Student: How does a binder grip a site that combines a strand's backbone hydrogen-bonding groups, greasy side chains and scattered charges? The target is a DUF3788 domain-containing protein from Bacillota, and the binder is an 82-residue minibinder.

Target: MYPKKDYFTVMIVIGRKEKEYFESSLASFGKKIQDIYKQTKEGNGQRWLMIDLEDHDICYEDVKKILAIRAMNF

Starting binder: SNYYYSKSARRVIEILDRSRESGKPVVVIFVDKDDLEDPKQGKRAIRRAIRKAKKKNADIIAVVDDGNNVKEYTPKELEKLQ

Here is the predicted structure of the unmutated complex.
């Protein structure tokens, strides 16, 4: 029987295209996402966020917001 | 601000729901063509996903592209494509 915590890991990049907009809205994200972003090292203009999610994690809403930002036209 | 969900986000929710129902961990990585134009960064990201999947004993790594294509791999299968 698996533990029910941290079943999921989502990897999403914040690249050059969306960096300025994402950073301008960073305060709108929960603390977990803000911490992950700040702690993720940038390489060649990219930050590959690795987000571990609990079941029923409030951060699912933040993940959806990140994906929406990535879908925007810059 | 006008946020909206892409088809990729809906596919992610479906994948996470399947993981929750089965009780098995999953790793989902979102990529597009521009994200992988630096082969070193893309390869590094894929290697990180494989390592995470092995650490969590996840059977599946789901790769979601910008065309709303979802391909599911075992960690072993994805290693072969590196």
């Amino acid at each position: 029987m698996y533990p029910k915590k941290d079943y999921f890991t989502v990897m999403i990049v914040i690249g050059r295209k969306e960096k300025e907009y994402f950073e301008s809205s960073l305060a709108s994200f929960g603390k977990k996402i803000q911490d992950i972003y700040k702690q993720t090292k940038e390489g060649n203009g990219q930050r590959w966020l690795m987000i571990d999610l609990e079941d029923h994690d409030i951060c699912y809403e933040d993940v959806k917001k990140i994906l929406a930002i990535r879908a925007m036209n810059f | 601000s006008n946020y909206y969900y892409s088809k990729s986000a809906r596919r992610v929710i479906e994948i996470l729901d399947r993981s929750r129902e089965s009780g098995k961990p999953v790793v989902v990585i979102f990529v597009d063509k521009d994200d992988l134009e630096d082969p070193k960064q893309g390869k590094r990201a894929i290697r990180r996903a494989i390592r995470k999947a092995k650490k969590k004993n996840a059977d599946i790594i789901a790769v979601v592209d910008d065309g709303n294509n979802v391909k599911e791999y075992t960690p072993k299968e994805l290693e072969k494509l590196q």

Tutor: Every structure and outcome here is computed, with no experimental measurement behind it. The binder's first strand pairs with the target backbone at Y7, T9 and M11. Its first helix faces target F8, Y60 and L67, while its third covers target M11, W48 and M50.

Student: What do the binder substitutions S6→E and P25→N do?

Tutor: The mutant scores far below the start. Both sit in loops. Position 25 still meets target Y7, but position 6 loses its faint contact with target A71, and binder Y5 leaves target K64. Losing proline's rigidity may matter, though neither substitution is isolated.

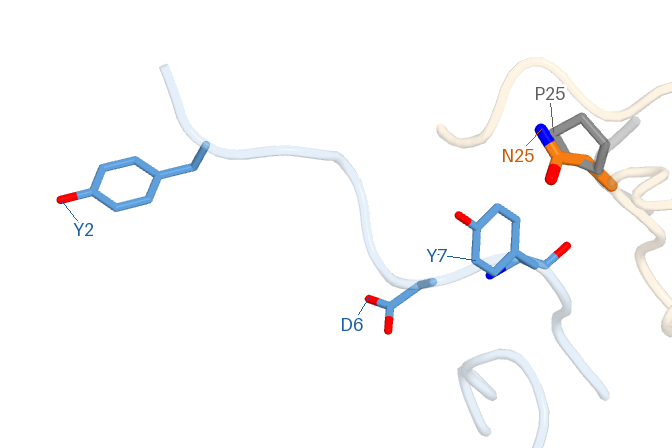
P25→N near target Y2, D6 and Y7, with the old side chain gray, the new one orange and target residues blue. The close-ups each come from a single predicted structure, whose polar contacts are dashed; the discussion ignores those that don't recur across predictions.

Student: And I29→Q with F30→I, in the strand?

Tutor: They are predicted to destabilize the complex greatly. I29 lies against target M11 and W48, and F30 against target V10, I12 and L67. The mutant has no reliable placement, perhaps because added polarity and a missing ring suit this greasy surface poorly.

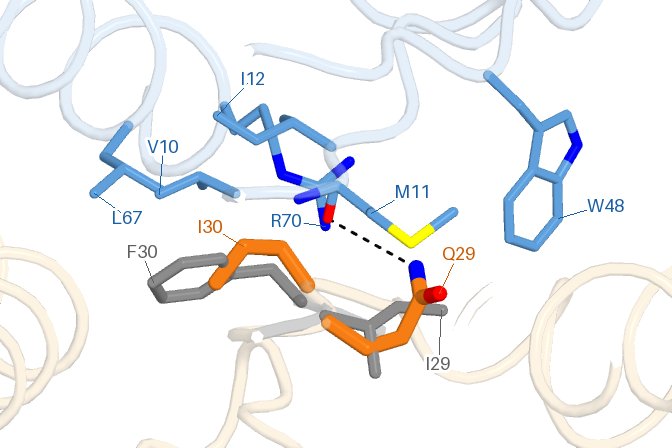
I29→Q and F30→I among target V10, M11, I12, W48 and L67.

Student: What about I13→L and L16→Y, in the first helix?

Tutor: This mutant scores above the start and becomes the current lead. I13 only grazes target K64, whereas L13 rests on target Y60. Y16 keeps leucine's contact with target F8 and adds hydrogen bonds to target D55 and the H56 backbone. Tyrosine plausibly suits this border between greasy and polar surface, but either substitution could be responsible.

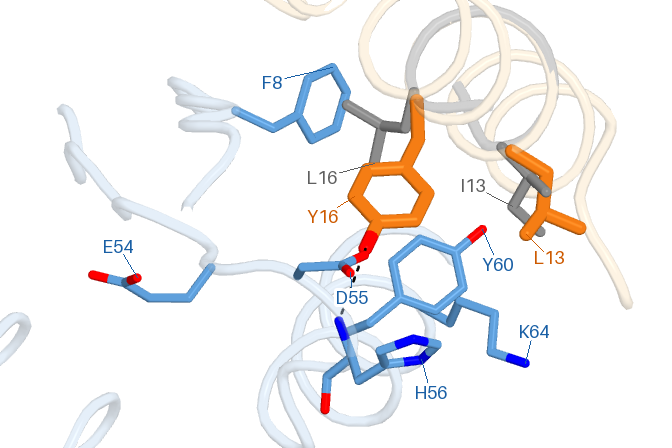
I13→L and L16→Y with target F8, D55, H56, Y60 and K64.

Student: Suppose that lead takes I29→E.

Tutor: It scores far below the lead. Isoleucine's contact with target M11 gives way to an uncertain pose. Burying a carboxylate beside methionine probably costs too much.

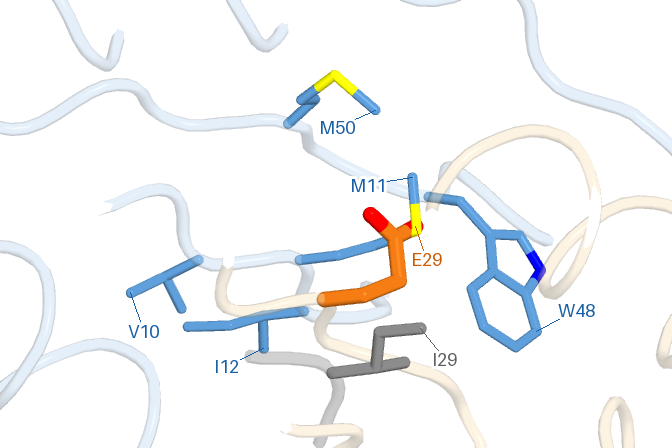
I29→E overlaid on the earlier pose, near target V10, M11, I12 and W48.

Student: How does R48→F fare in the third helix?

Tutor: It is predicted to destabilize the complex severely. Arginine stretches across target M11 and M50 and hydrogen-bonds to the backbone of target W48. Phenylalanine contacts only that tryptophan, suggesting that a rigid ring cannot replace a long chain with a polar tip.

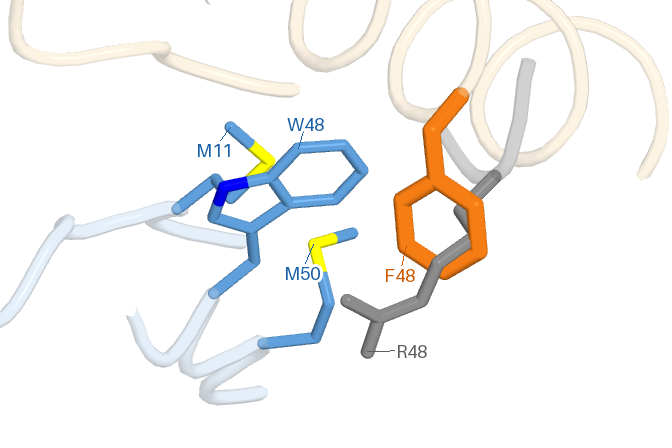
R48→F beside target M11, W48 and M50.

Student: And V28→N?

Tutor: That scores far below the lead. V28 touches target F8 and pairs with the backbone of target T9 and M11, while the mutant cannot be placed confidently. Asparagine is polar and less suited to strands, which may undermine the pairing.

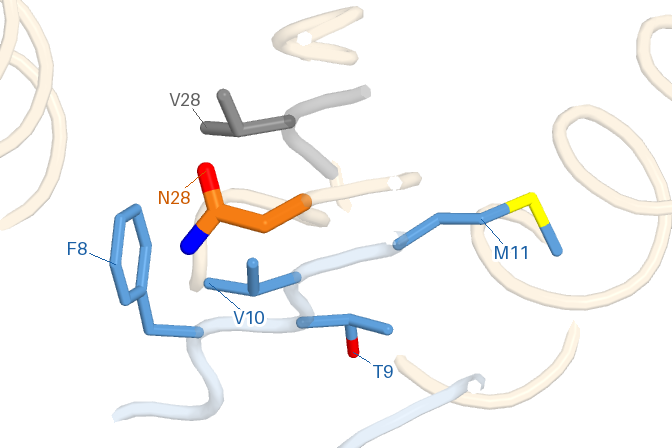
V28→N overlaid on the earlier pose, near target F8, T9, V10 and M11.

Student: What happens with Y3→F and V12→I?

Tutor: The mutant is about level with the lead, which stays. Loop position 3 loses target A68, while I12 in the first helix meets target F8 and Y60 just as valine does. The extra carbon seems tolerated.

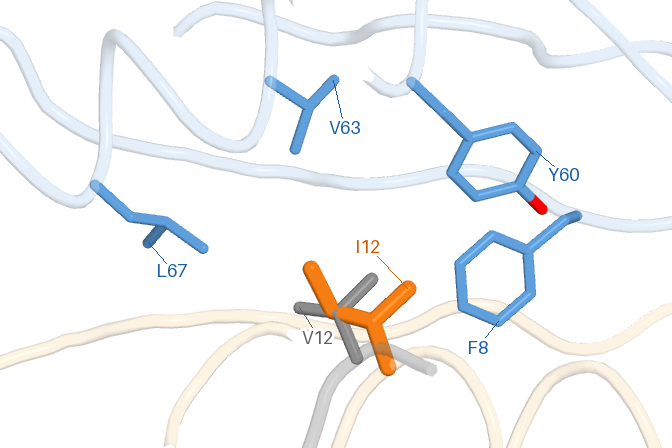
V12→I with target F8, Y60, V63 and L67.

Student: What about V31→L, in the strand?

Tutor: It scores below the lead. Both side chains touch target W48, though binder Y16 and R20 lose contacts with target D55. Those distant changes offer no clear explanation; valine's greater preference for strands may matter.

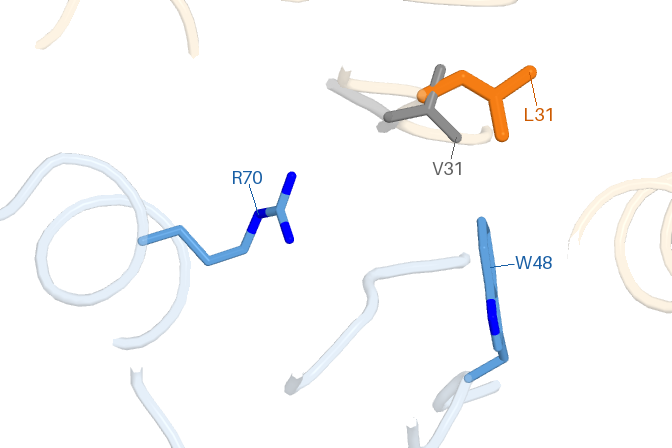
V31→L near target W48 and R70.

Student: And V26→Y with I29→V?

Tutor: This pair is predicted to destabilize the complex. Position 26 keeps its backbone bonds to target Y7 and T9 and its contact with F8, and position 29 still reaches target M11. Only binder R20's contact with target D55 disappears, so the contacts explain little.

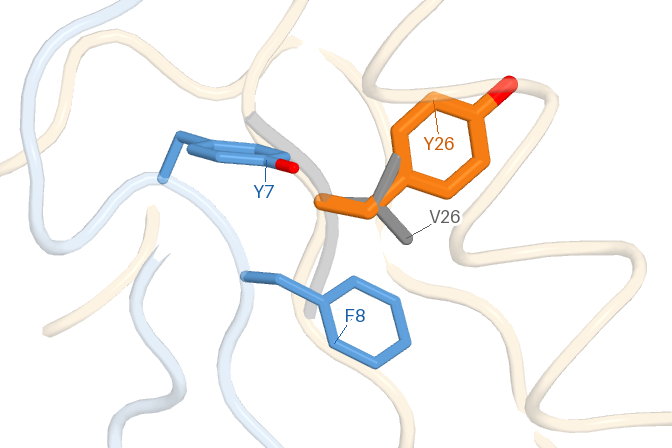
V26→Y beside target Y7 and F8.

Student: How about V28→W with K52→T?

Tutor: Together they score far below the lead. W28 preserves the strand pairing and adds target V10, but shortening position 52 in the third helix gives up target M50 and the salt bridge to target D52. Crowding by tryptophan, loss of lysine's reach, or both could be responsible.

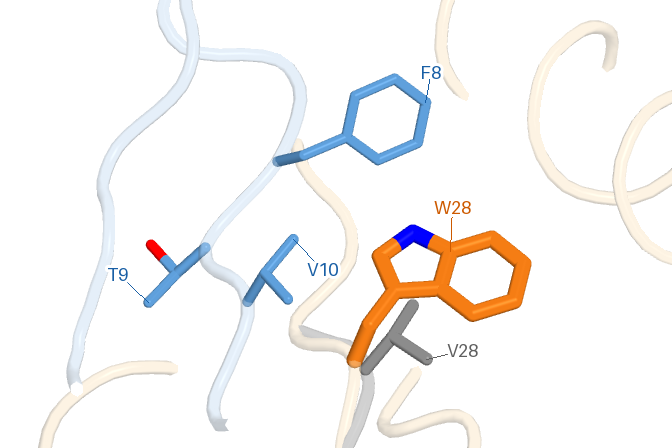
V28→W with target F8, T9 and V10.

Student: What does I15→E do in the first helix?

Tutor: It is predicted to stabilize the complex, and joins L13 and Y16 in the current lead. Glutamate still touches target F8, presumably through its carbons while the charge stays in water. Binder L13, Y16 and A49 gain contacts with target L67, L53 and M11, respectively, suggesting a closer fit. Y16 loses both hydrogen bonds, so those appear dispensable.

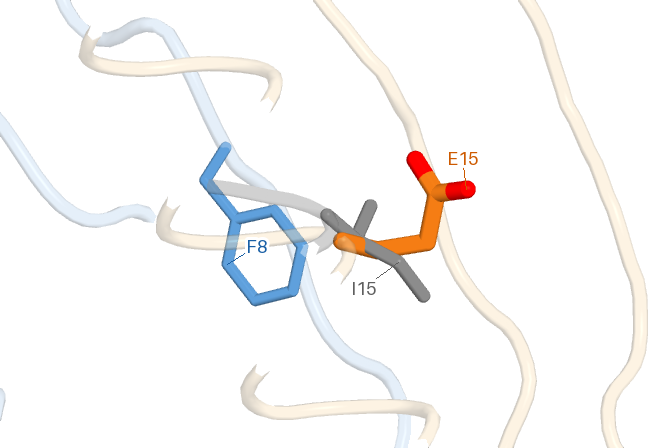
I15→E beside target F8.

Student: And A45→Q with K52→Y, in the third helix?

Tutor: The prediction hardly moves, so the lead stays. Q45 retains alanine's contacts with target M11 and W48. Y52 still covers target T9 and M50, and a hydrogen bond to target D52 replaces the salt bridge. Tyrosine may supply the reach that threonine lacks.

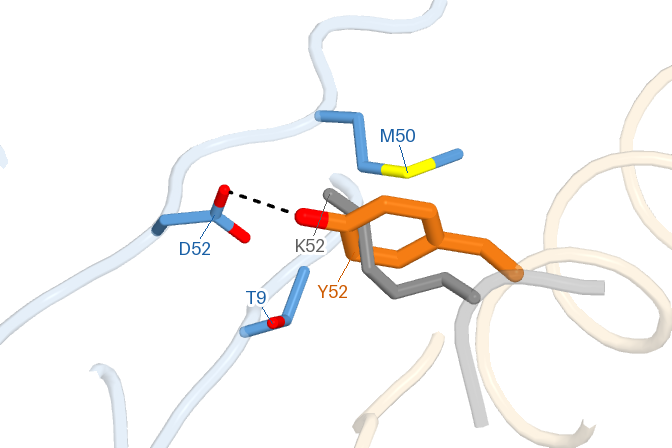
K52→Y with target T9, M50 and D52.

Student: What about K24→F and V26→M?

Tutor: They score about even with the lead and are not kept. Loop position 24 only brushes target Y7 either way. M26 retains target F8 and the bonds to target Y7 and T9, which use backbone atoms that methionine shares with valine.

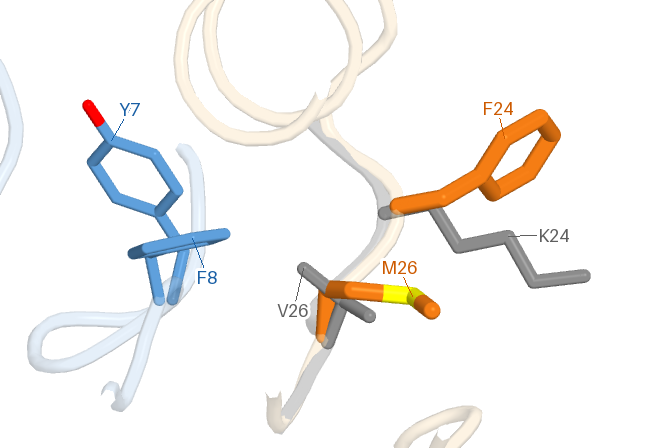
K24→F and V26→M near target Y7 and F8.

Student: And D17→E?

Tutor: The result is essentially unchanged, and the lead stays. Either acid on the first helix merely skims target Y60, so the added length finds no new partner.

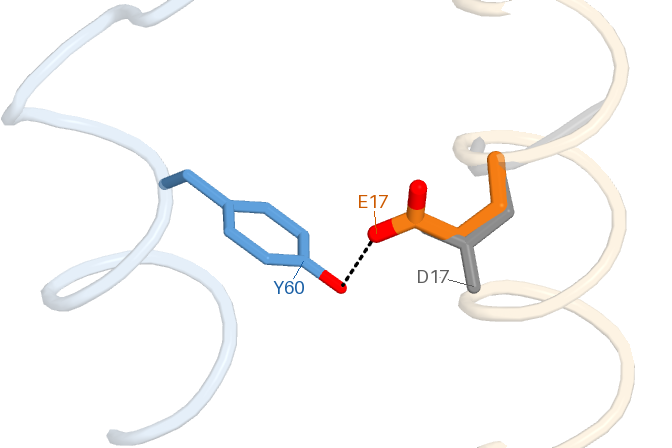
D17→E near target Y60.

Student: How do A9→V and E15→G fare in that helix?

Tutor: They are predicted to destabilize the complex strongly. V9 keeps target L67 and adds K64, but G15 nearly loses target F8. Binder Y5 and L13 also part from target K64 and L67, respectively. Valine may crowd the interface and glycine may loosen the helix, but their effects cannot be separated.

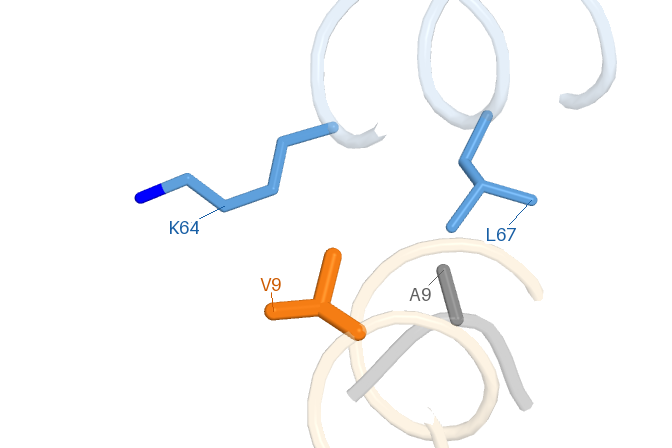
A9→V near target K64 and L67, with the old binder overlaid on the new pose.

Student: What about S6→N with Q41→N?

Tutor: This mutant roughly ties the lead and is not adopted. N6 sits more firmly against target A71, and N41 in the third helix adds a hydrogen bond to the backbone of target G43. Binder R48 meanwhile loses target M11 and its bond to target W48, so gains and losses may cancel.

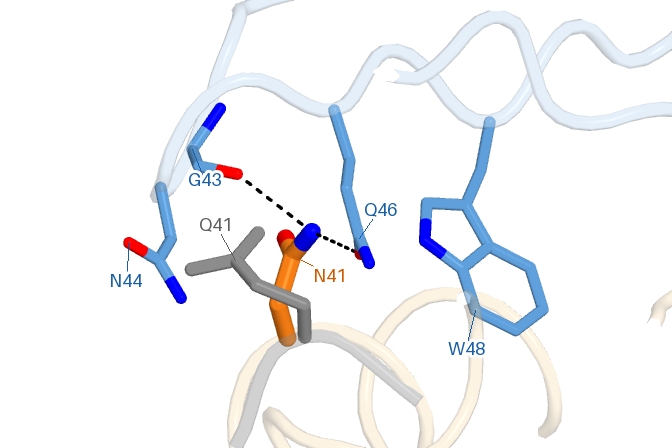
Q41→N with target G43, N44, Q46 and W48.

Student: And the charge reversal E21→K?

Tutor: It makes no appreciable difference, leaving the lead in place. Neither side chain at this first-helix position holds a lasting contact with the target, which probably explains the tolerance.

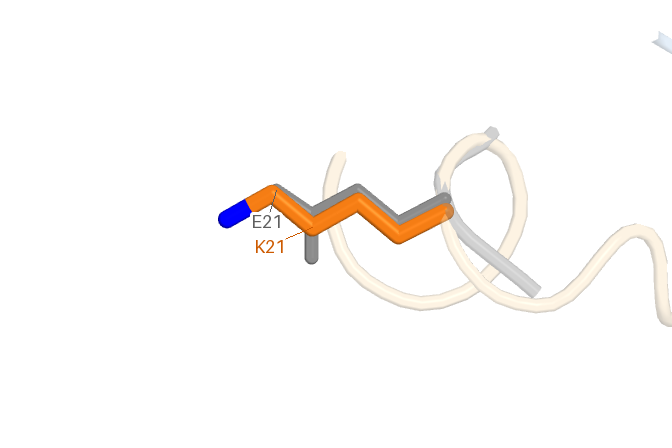
E21→K, with no target residue close enough to draw.

Student: What do S19→K and R48→Q do?

Tutor: The mutant scores below the lead. In the first helix, K19 loses serine's hydrogen bond to the backbone of target Y7. Q48 loses target M11 and W48 and scarcely reaches M50. A new salt bridge from binder R20 to target D55 apparently cannot compensate, and either substitution could carry the cost.

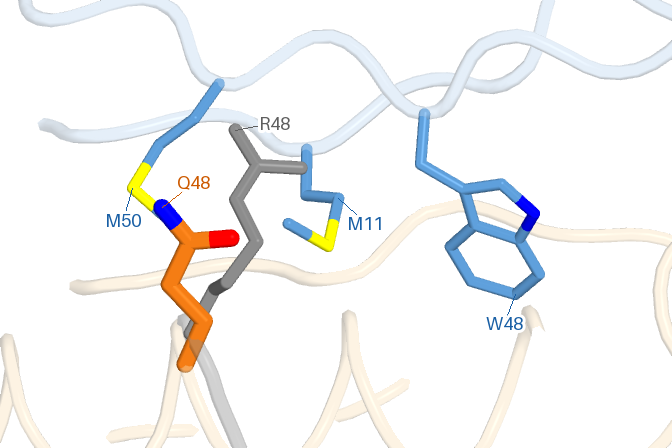
R48→Q beside target M11, W48 and M50.

Student: And Y5→F with L13→D?

Tutor: They are predicted to destabilize the complex. In the loop, F5 keeps target A68 but loses K64 and L67. D13 trades leucine's packing against target Y60 and L67 for hydrogen bonds to Y60 and a salt bridge with target K64. Those polar links may not repay the lost packing and the cost of shedding water.

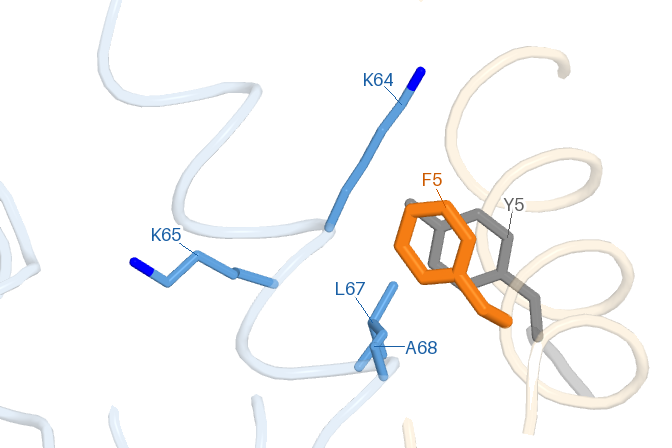
Y5→F near target K64, K65, L67 and A68.

Student: Which design comes out best overall?

Tutor: The one carrying I13→L, I15→E and L16→Y. It scores far above the start, and its interface is predicted with confidence.

Final binder: SNYYYSKSARRVLEEYDRSRESGKPVVVIFVDKDDLEDPKQGKRAIRRAIRKAKKKNADIIAVVDDGNNVKEYTPKELEKLQ

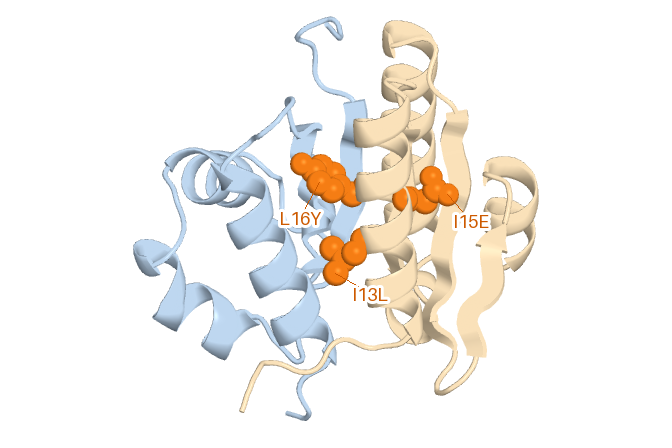
The final complex, with the target pale blue, the binder pale orange and side chains that differ from the start as orange spheres.

Student: So what does this target want from a binder?

Tutor: The predictions favor a nonpolar binder strand paired with target Y7, T9 and M11. Keep the branched V28, I29 and V31, with F30 against target I12 and L67. Avoid polar side chains at 28 and 29, and leucine at 31; position 26 appears to accept methionine.

On the binder's first helix, they favor L13 and Y16 together over target F8, Y60 and L67, with glutamate at 15. Keeping A9 and S19 small and avoiding aspartate at 13 or glycine at 15 looks prudent, though that evidence comes from paired substitutions.

On the third helix, they favor long side chains with polar tips: arginine at 48, and lysine or possibly tyrosine at 52, crossing target M50 toward polar partners. Avoid phenylalanine at 48, and be wary of shortening either position. Binder D32 and D35 also form modelled salt bridges with target R70, though no mutant tests them directly.